Side-chain swaps in a minibinder against a colicin immunity protein

The target was a colicin immunity protein from Pseudomonadota.

Target sequence: MNIDHQRRYESPDDFFVLGGSVVMKVSADPAIAICVAAAEHGLVVARIEGGIWHNSGFEARLDCIWDGVDPPVDRRTTEQNNCAAADFVRSERKLHDAFVITAPPMAGWCSSYKPRKQ

Starting binder sequence: SNEEKEREFYYIFYKARKPLKKVMKILQGDYKELLKEGLSPDEAREVIRERAKEKLKEVAKEFSGEDRELFEKHFNNLANYIMSFFGPRHVYIQ

Both the structures and the binding outcomes judged from them were computed, not measured.

1. Q28H replaced the binder's Gln28, a helix 1 residue that lay against target Leu62. The variant outperformed the starting design in silico and became the baseline. His28 still met Leu62, but the binder shifted: its Tyr10 gained a hydrogen bond to target Ser21 and its Glu8 reached target Tyr113, while its Lys21 lost a salt bridge to target Asp67. A flat ring may sit better on the leucine than a flexible amide does.

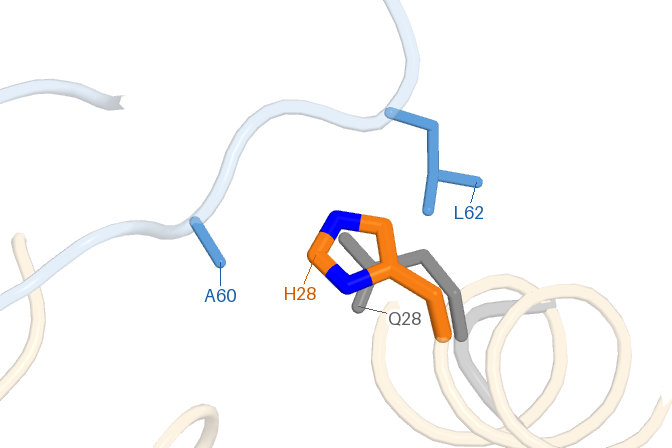
Q28H near target Ala60 and Leu62, with the old binder laid onto the new pose, the old side chain gray, the new one orange and target residues blue. The close-ups each come from a single predicted structure, whose polar contacts are dashed; the text goes by what most predictions agree on, which may be fewer bonds.

2. E8D shortened the binder's Glu8, which rested on target Tyr113 from helix 1. The swap was predicted to diminish binding and was dropped. Asp8 kept that contact and even added a hydrogen bond to the tyrosine, but binder Tyr11 came away from target Cys110 and Ser112. The new bond probably did not repay the packing lost nearby.

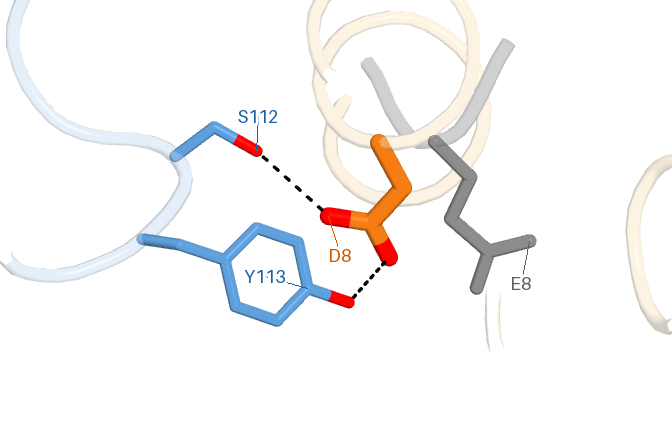
E8D beside target Ser112 and Tyr113.

3. R17Y exchanged the binder's Arg17, in helix 1, which formed a salt bridge with target Asp70, touched Asp67 and lay near the like-charged Arg47. The calculation strongly disfavored the variant, and the arginine stayed. The binder could no longer be placed reliably. A rigid, neutral ring cannot pair with an aspartate as arginine does, so loss of the salt bridge is a plausible cause.

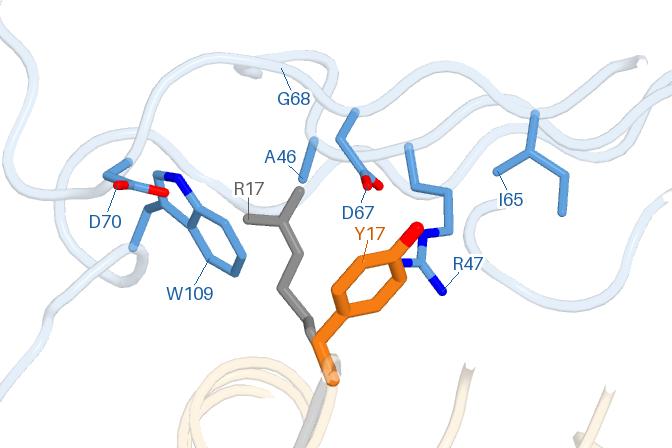
R17Y laid onto the earlier pose, among target residues including Arg47, Asp67 and Asp70.

4. Y14Q put an amide in place of the binder's Tyr14, whose ring projected from helix 1 toward target Asp70, Pro71, Trp109 and Ser111. This was predicted to be severely damaging and was not kept. No dependable binding mode emerged. Proline and tryptophan both pack well with aromatic rings, and glutamine presumably offered them too little flat, nonpolar surface.

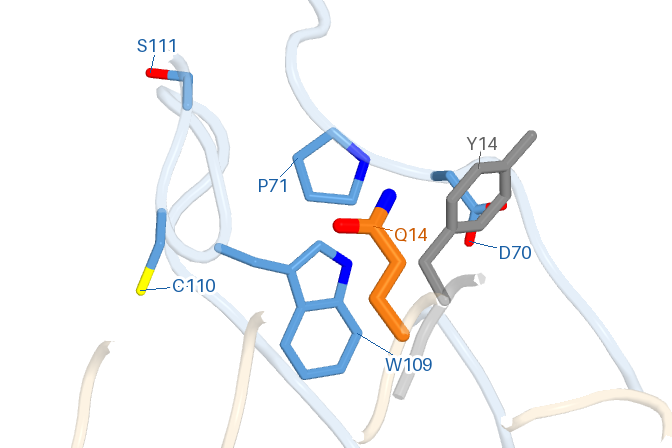
Y14Q with target Asp70, Pro71, Trp109, Cys110 and Ser111.

5. Y10F removed the hydroxyl from the binder's Tyr10, a helix 1 residue hydrogen-bonded to target Ser21 and nestled against Val22, Thr102, Pro104 and Pro105. The variant underperformed the baseline in silico and was set aside. Phe10 retained the packing but lost the hydrogen bond, and binder Tyr14 parted from target Asp70. In this pose, a bulky ring seemed to fit better when it had a polar tether.

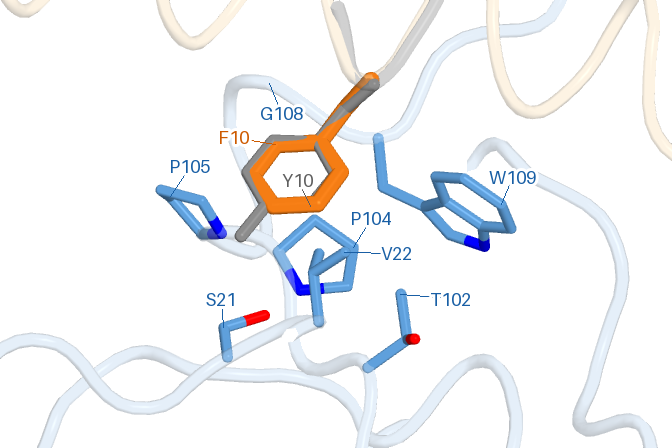
Y10F among target residues including Ser21, Val22, Thr102 and Pro104.

6. Y81F made the same chemical change in helix 3, where the binder's Tyr81 touched target Glu49 and hydrogen-bonded to it. The calculation disfavored the swap, so the tyrosine remained. Phe81 lost Glu49 and leaned on target Val22 instead. A carboxylate is well served by a hydroxyl donor, and the substitute nonpolar contact apparently did not compensate.

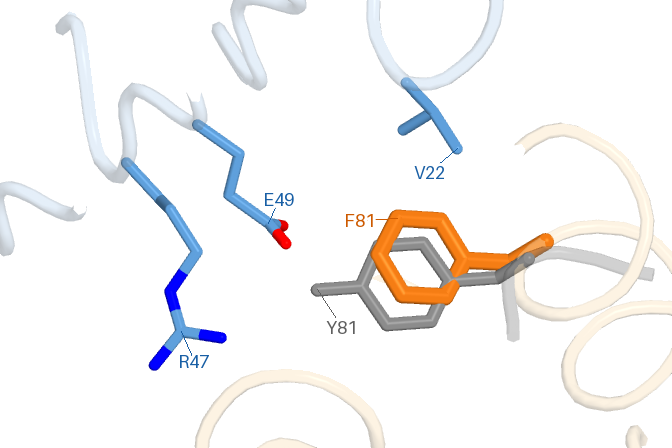
Y81F with target Val22, Arg47 and Glu49.

7. H90F altered the binder's C-terminal loop, where His90 lay against target Glu59. The swap was predicted to be tolerated, with no real gain, and the baseline stood. Phe90 met the same glutamate, suggesting that this contact did not depend on the imidazole nitrogens.

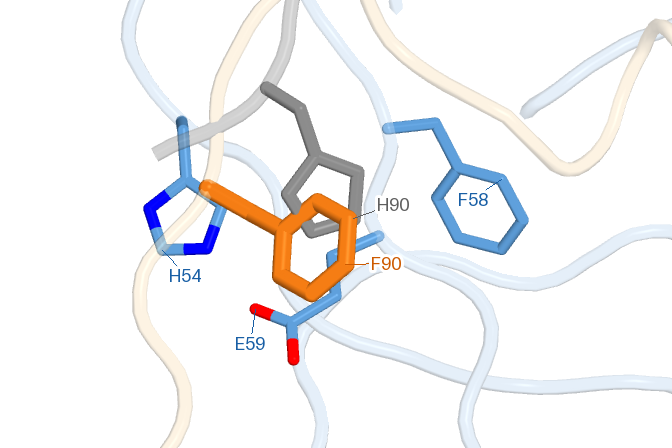
H90F near target His54, Phe58 and Glu59.

8. Y14H placed an imidazole at the binder's Tyr14, the ring in contact with target Asp70, Pro71, Trp109 and Ser111. It was predicted to diminish binding and was not adopted. The binder's placement again became uncertain, although the penalty was milder than with glutamine. Histidine may preserve some aromatic character while being too small and polar for this patch.

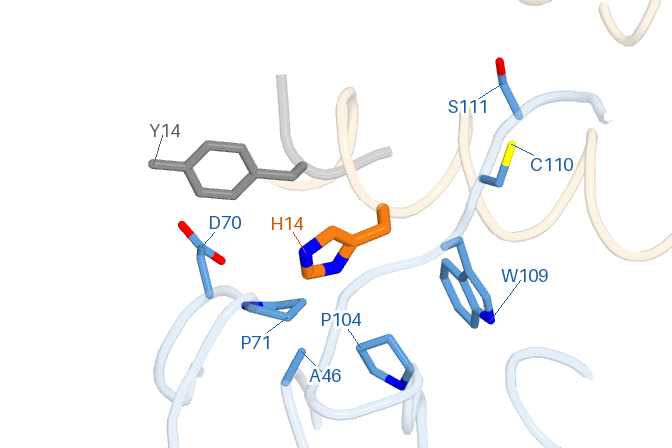
Y14H among target residues including Asp70, Pro71, Pro104 and Trp109.

9. E8A/E66K changed two binder glutamates, Glu8 against target Tyr113 and Glu66, in helix 3, against target Pro115. The pair underperformed in silico and was discarded. Neither new residue held a consistent contact. The binder moved, its Tyr14 reaching target Ala46 while its Tyr11 left target Ser112 and Tyr113. A looser hold on the target's C-terminal stretch could explain the result, but the two swaps cannot be judged separately.

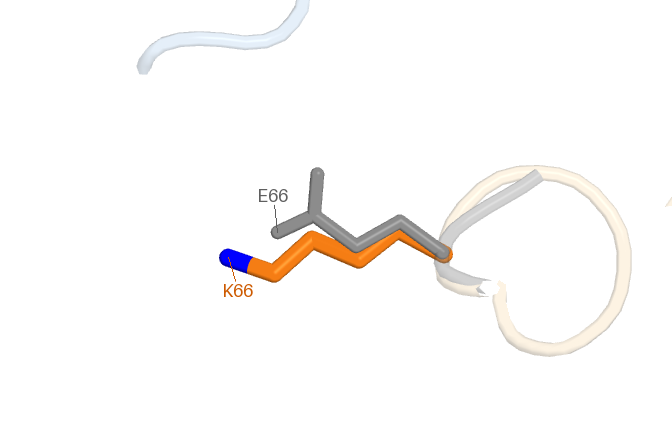
E66K, with the old binder laid onto the new pose and no target residue near enough to draw.

10. F13P introduced proline at the binder's Phe13, which touched target Thr102 from within helix 1. The variant was heavily disfavored by the calculation and went no further. The model gave no trustworthy arrangement of the complex. Proline lacks the backbone NH needed for helical hydrogen bonding, so it probably distorted the segment carrying binder Tyr14 and Arg17, besides removing a ring.

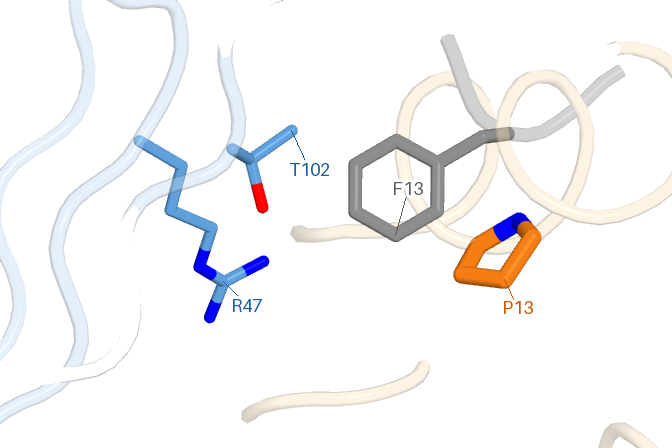
F13P beside target Arg47 and Thr102.

11. R89V replaced the binder's Arg89, a loop residue lying on target Gly57. The swap was predicted to boost binding greatly and entered the baseline. Val89 made a main-chain hydrogen bond with the backbone of target Phe58, in a strand. The pose shifted too, with new hydrogen bonds from binder Glu6 to target His5 and from binder Tyr10 to the backbone of target Ala103, although Tyr10 left target Pro104 and Pro105. Valine favors extended conformations and may have helped the loop pair with the strand.

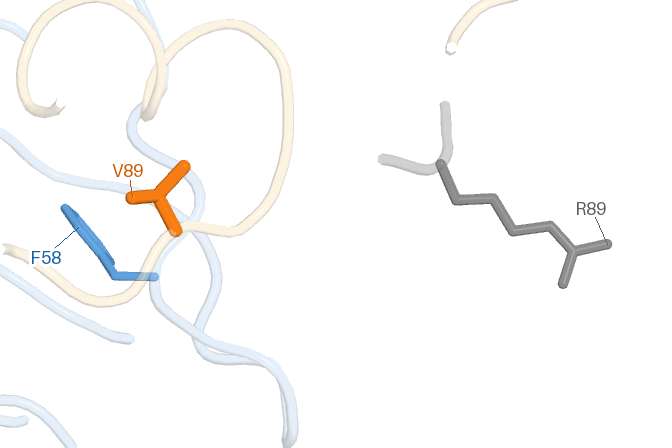
R89V beside target Phe58, with the old binder laid onto the new pose.

12. R17E/F85M changed both the binder's Arg17, now bonded to target Arg47 through a backbone hydrogen bond as well as bridged to Asp70, and its Phe85, which covered target Ala60, Arg61, Leu62 and Ile65 from helix 3. The combination was predicted to be highly damaging and was rejected. No reliable pose remained. Repulsion between Glu17 and the target's aspartate would fit the R17Y result, though this variant did not isolate either swap.

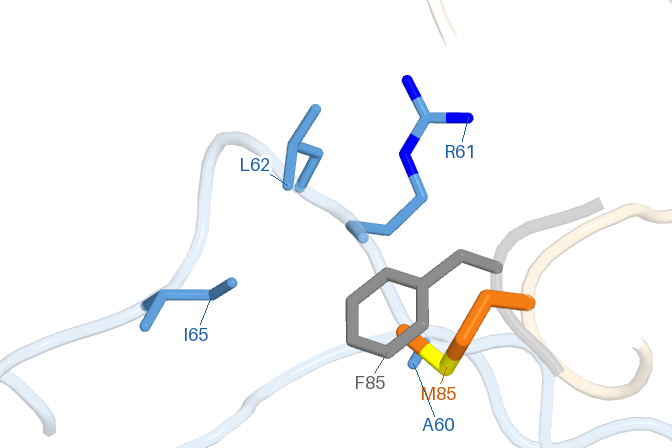
F85M laid onto the earlier pose, with target Ala60, Arg61, Leu62 and Ile65.

13. Y10A cut back the binder's Tyr10, which now contacted target Ser21, Val22 and Trp109 and hydrogen-bonded to Ser21 and the Ala103 backbone. The calculation favored the variant, making it the baseline. Ala10 kept those packing partners without the hydrogen bonds, and binder Glu3, Glu6 and Tyr11 picked up target Met1, Ile3 and Cys110, respectively. Removing the ring may have let helix 1 settle more comfortably, whereas Y10F, in the earlier pose, had kept the bulk without its tether.

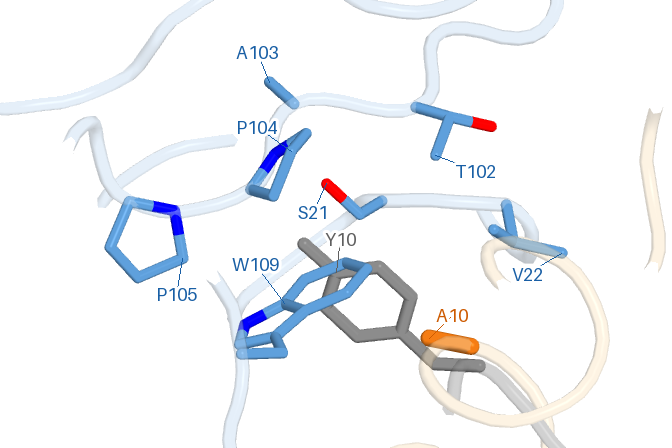
Y10A among target residues including Ser21, Val22, Ala103 and Trp109.

14. N2S changed the binder's Asn2, at the start of helix 1, which had no persistent partner on the target. The variant performed about as well as the baseline in silico and was not retained. Ser2 only grazed the target's own Asn2, and binder Glu3 lost target Met1. This position was probably too peripheral to matter much.

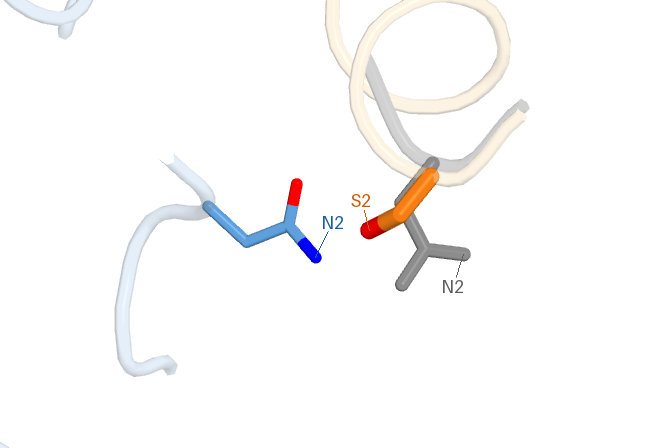
The binder's N2S swap beside target Asn2.

15. P88E substituted the binder's Pro88, which sat in the loop against target His54, Ser56 and Gly57. The swap was predicted to be damaging, and the proline was kept. Glu88 merely brushed target Phe58, and the backbone bond between binder Val89 and Phe58 disappeared. Proline's restricted geometry, a likely liability inside helix 1, here seemed to hold the loop in register with the target strand.

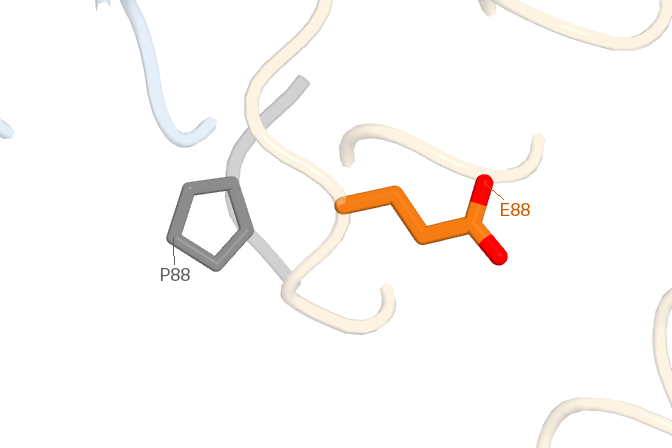
P88E, with the old binder laid onto the new pose and no target residue within drawing distance.

16. M24S shortened the binder's Met24, a helix 1 residue in only glancing contact with target Leu62 and Ile65. Predicted binding was essentially unchanged, as was the baseline. Ser24 still skimmed Leu62, which suggests that the methionine's long side chain had contributed little to the interface.

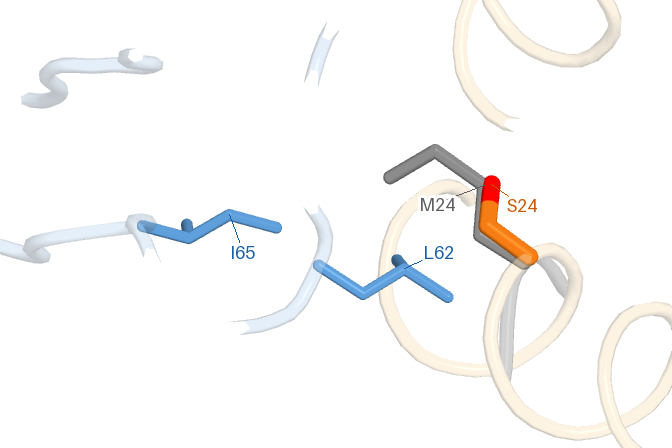
M24S near target Leu62 and Ile65.

17. F13Y/V89H combined swaps at the binder's Phe13, now against target Val22, and its Val89, backbone-bonded to target Phe58. The calculation neither favored nor disfavored the pair, which was not carried forward. Tyr13 added hydrogen bonds to target Arg47 and Glu49, while His89 preserved the backbone bond, so that pairing did not strictly require valine. The contacts do not explain why the added bonds brought no gain, and the swaps may have offset each other.

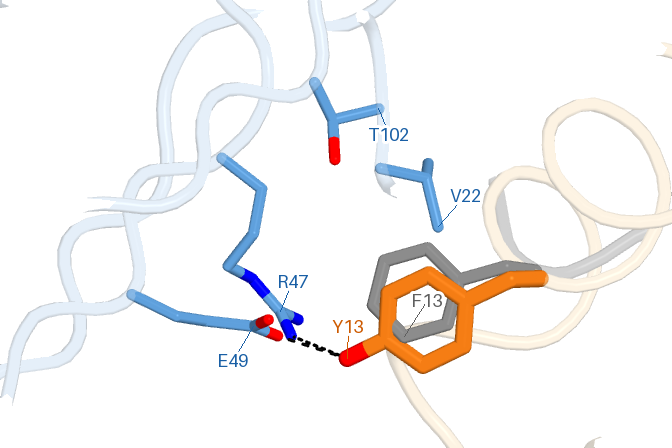
F13Y with target Val22, Arg47, Glu49 and Thr102.

18. F85S removed the ring of the binder's Phe85 from target Ala60, Arg61, Leu62 and Ile65. The swap was predicted to be tolerated, without displacing the baseline. Ser85 touched only Ala60. The phenylalanine's broad footprint was apparently worth less than it looked, which also points toward R17E as the likelier source of trouble in R17E/F85M.

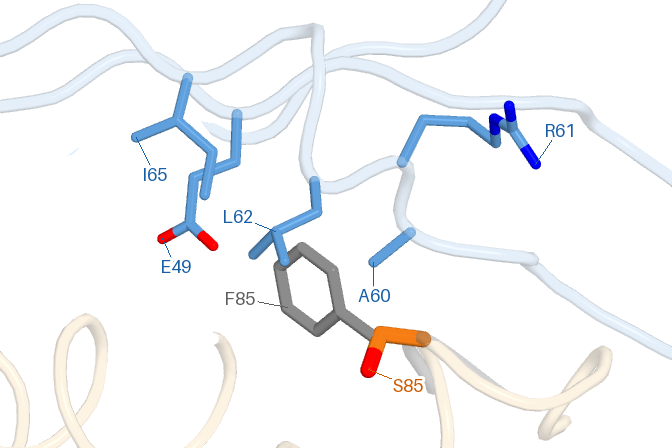
F85S with target Glu49, Ala60, Arg61, Leu62 and Ile65.

19. M24L/V91G changed the binder's Met24, at the fringe of target Leu62 and Ile65, and its loop residue Val91, which leaned on target His5. The pair was predicted to be advantageous and became the baseline. Leu24 remained a marginal contact, Gly91 only skimmed target His5 and Lys25, and binder Pro88 and His90 lost interactions with target Ser56. These contacts do not account for the gain. Leucine might support the helix, or glycine might relax the loop, but neither swap was tested alone.

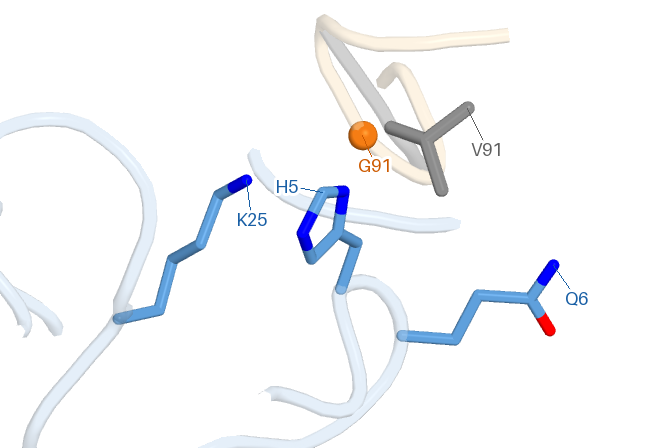
V91G near target His5, Gln6 and Lys25.

The best design overall carried Y10A/M24L/Q28H/R89V/V91G. It far outperformed the starting design in silico, and its interface was modelled with confidence.

Final binder sequence: SNEEKEREFAYIFYKARKPLKKVLKILHGDYKELLKEGLSPDEAREVIRERAKEKLKEVAKEFSGEDRELFEKHFNNLANYIMSFFGPVHGYIQ

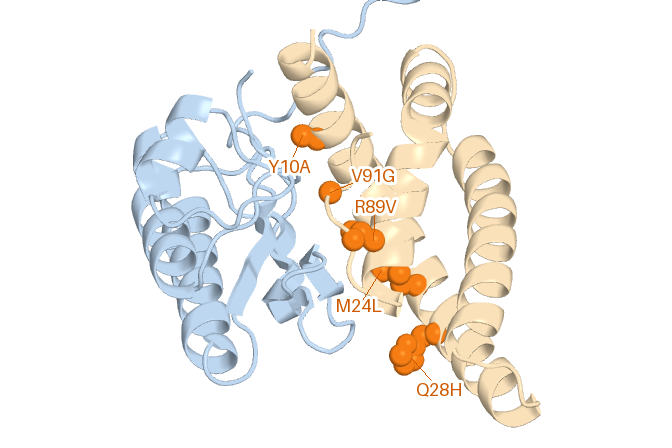
The whole final complex, with the target pale blue, the binder pale orange and the side chains that differ from the start as orange spheres.

Against this target, the predictions favored a binder that presents both an aromatic ring and a positive charge from an unbroken helix 1. Position 14 did best with tyrosine, against target Pro71, Pro104 and Trp109, and position 17 with arginine, paired with target Asp70. Binder Lys18 and Lys21 also bridged to target Asp70 and Asp67 in the final model, though neither was varied. Alanine was preferred to tyrosine at position 10 in the later pose, and histidine to glutamine at position 28, beside target Leu62. On helix 3, the calculation favored the hydroxyl of Tyr81 as a partner for target Glu49.

In the binder's loop, the predictions favored proline at 88 followed by a residue, such as valine, that allows backbone pairing with target Phe58. Glycine at 91 and leucine at 24 were supported only as a pair. Binder positions 2, 24, 85 and 90 each accepted a different side chain with little predicted effect.

The changes to avoid, by these calculations, were smaller polar residues at 14, loss of the arginine at 17, proline at 13, phenylalanine in place of tyrosine at 10 or 81, and glutamate at 88. Shortening Glu8 to aspartate, or replacing it together with Glu66, was also disfavored.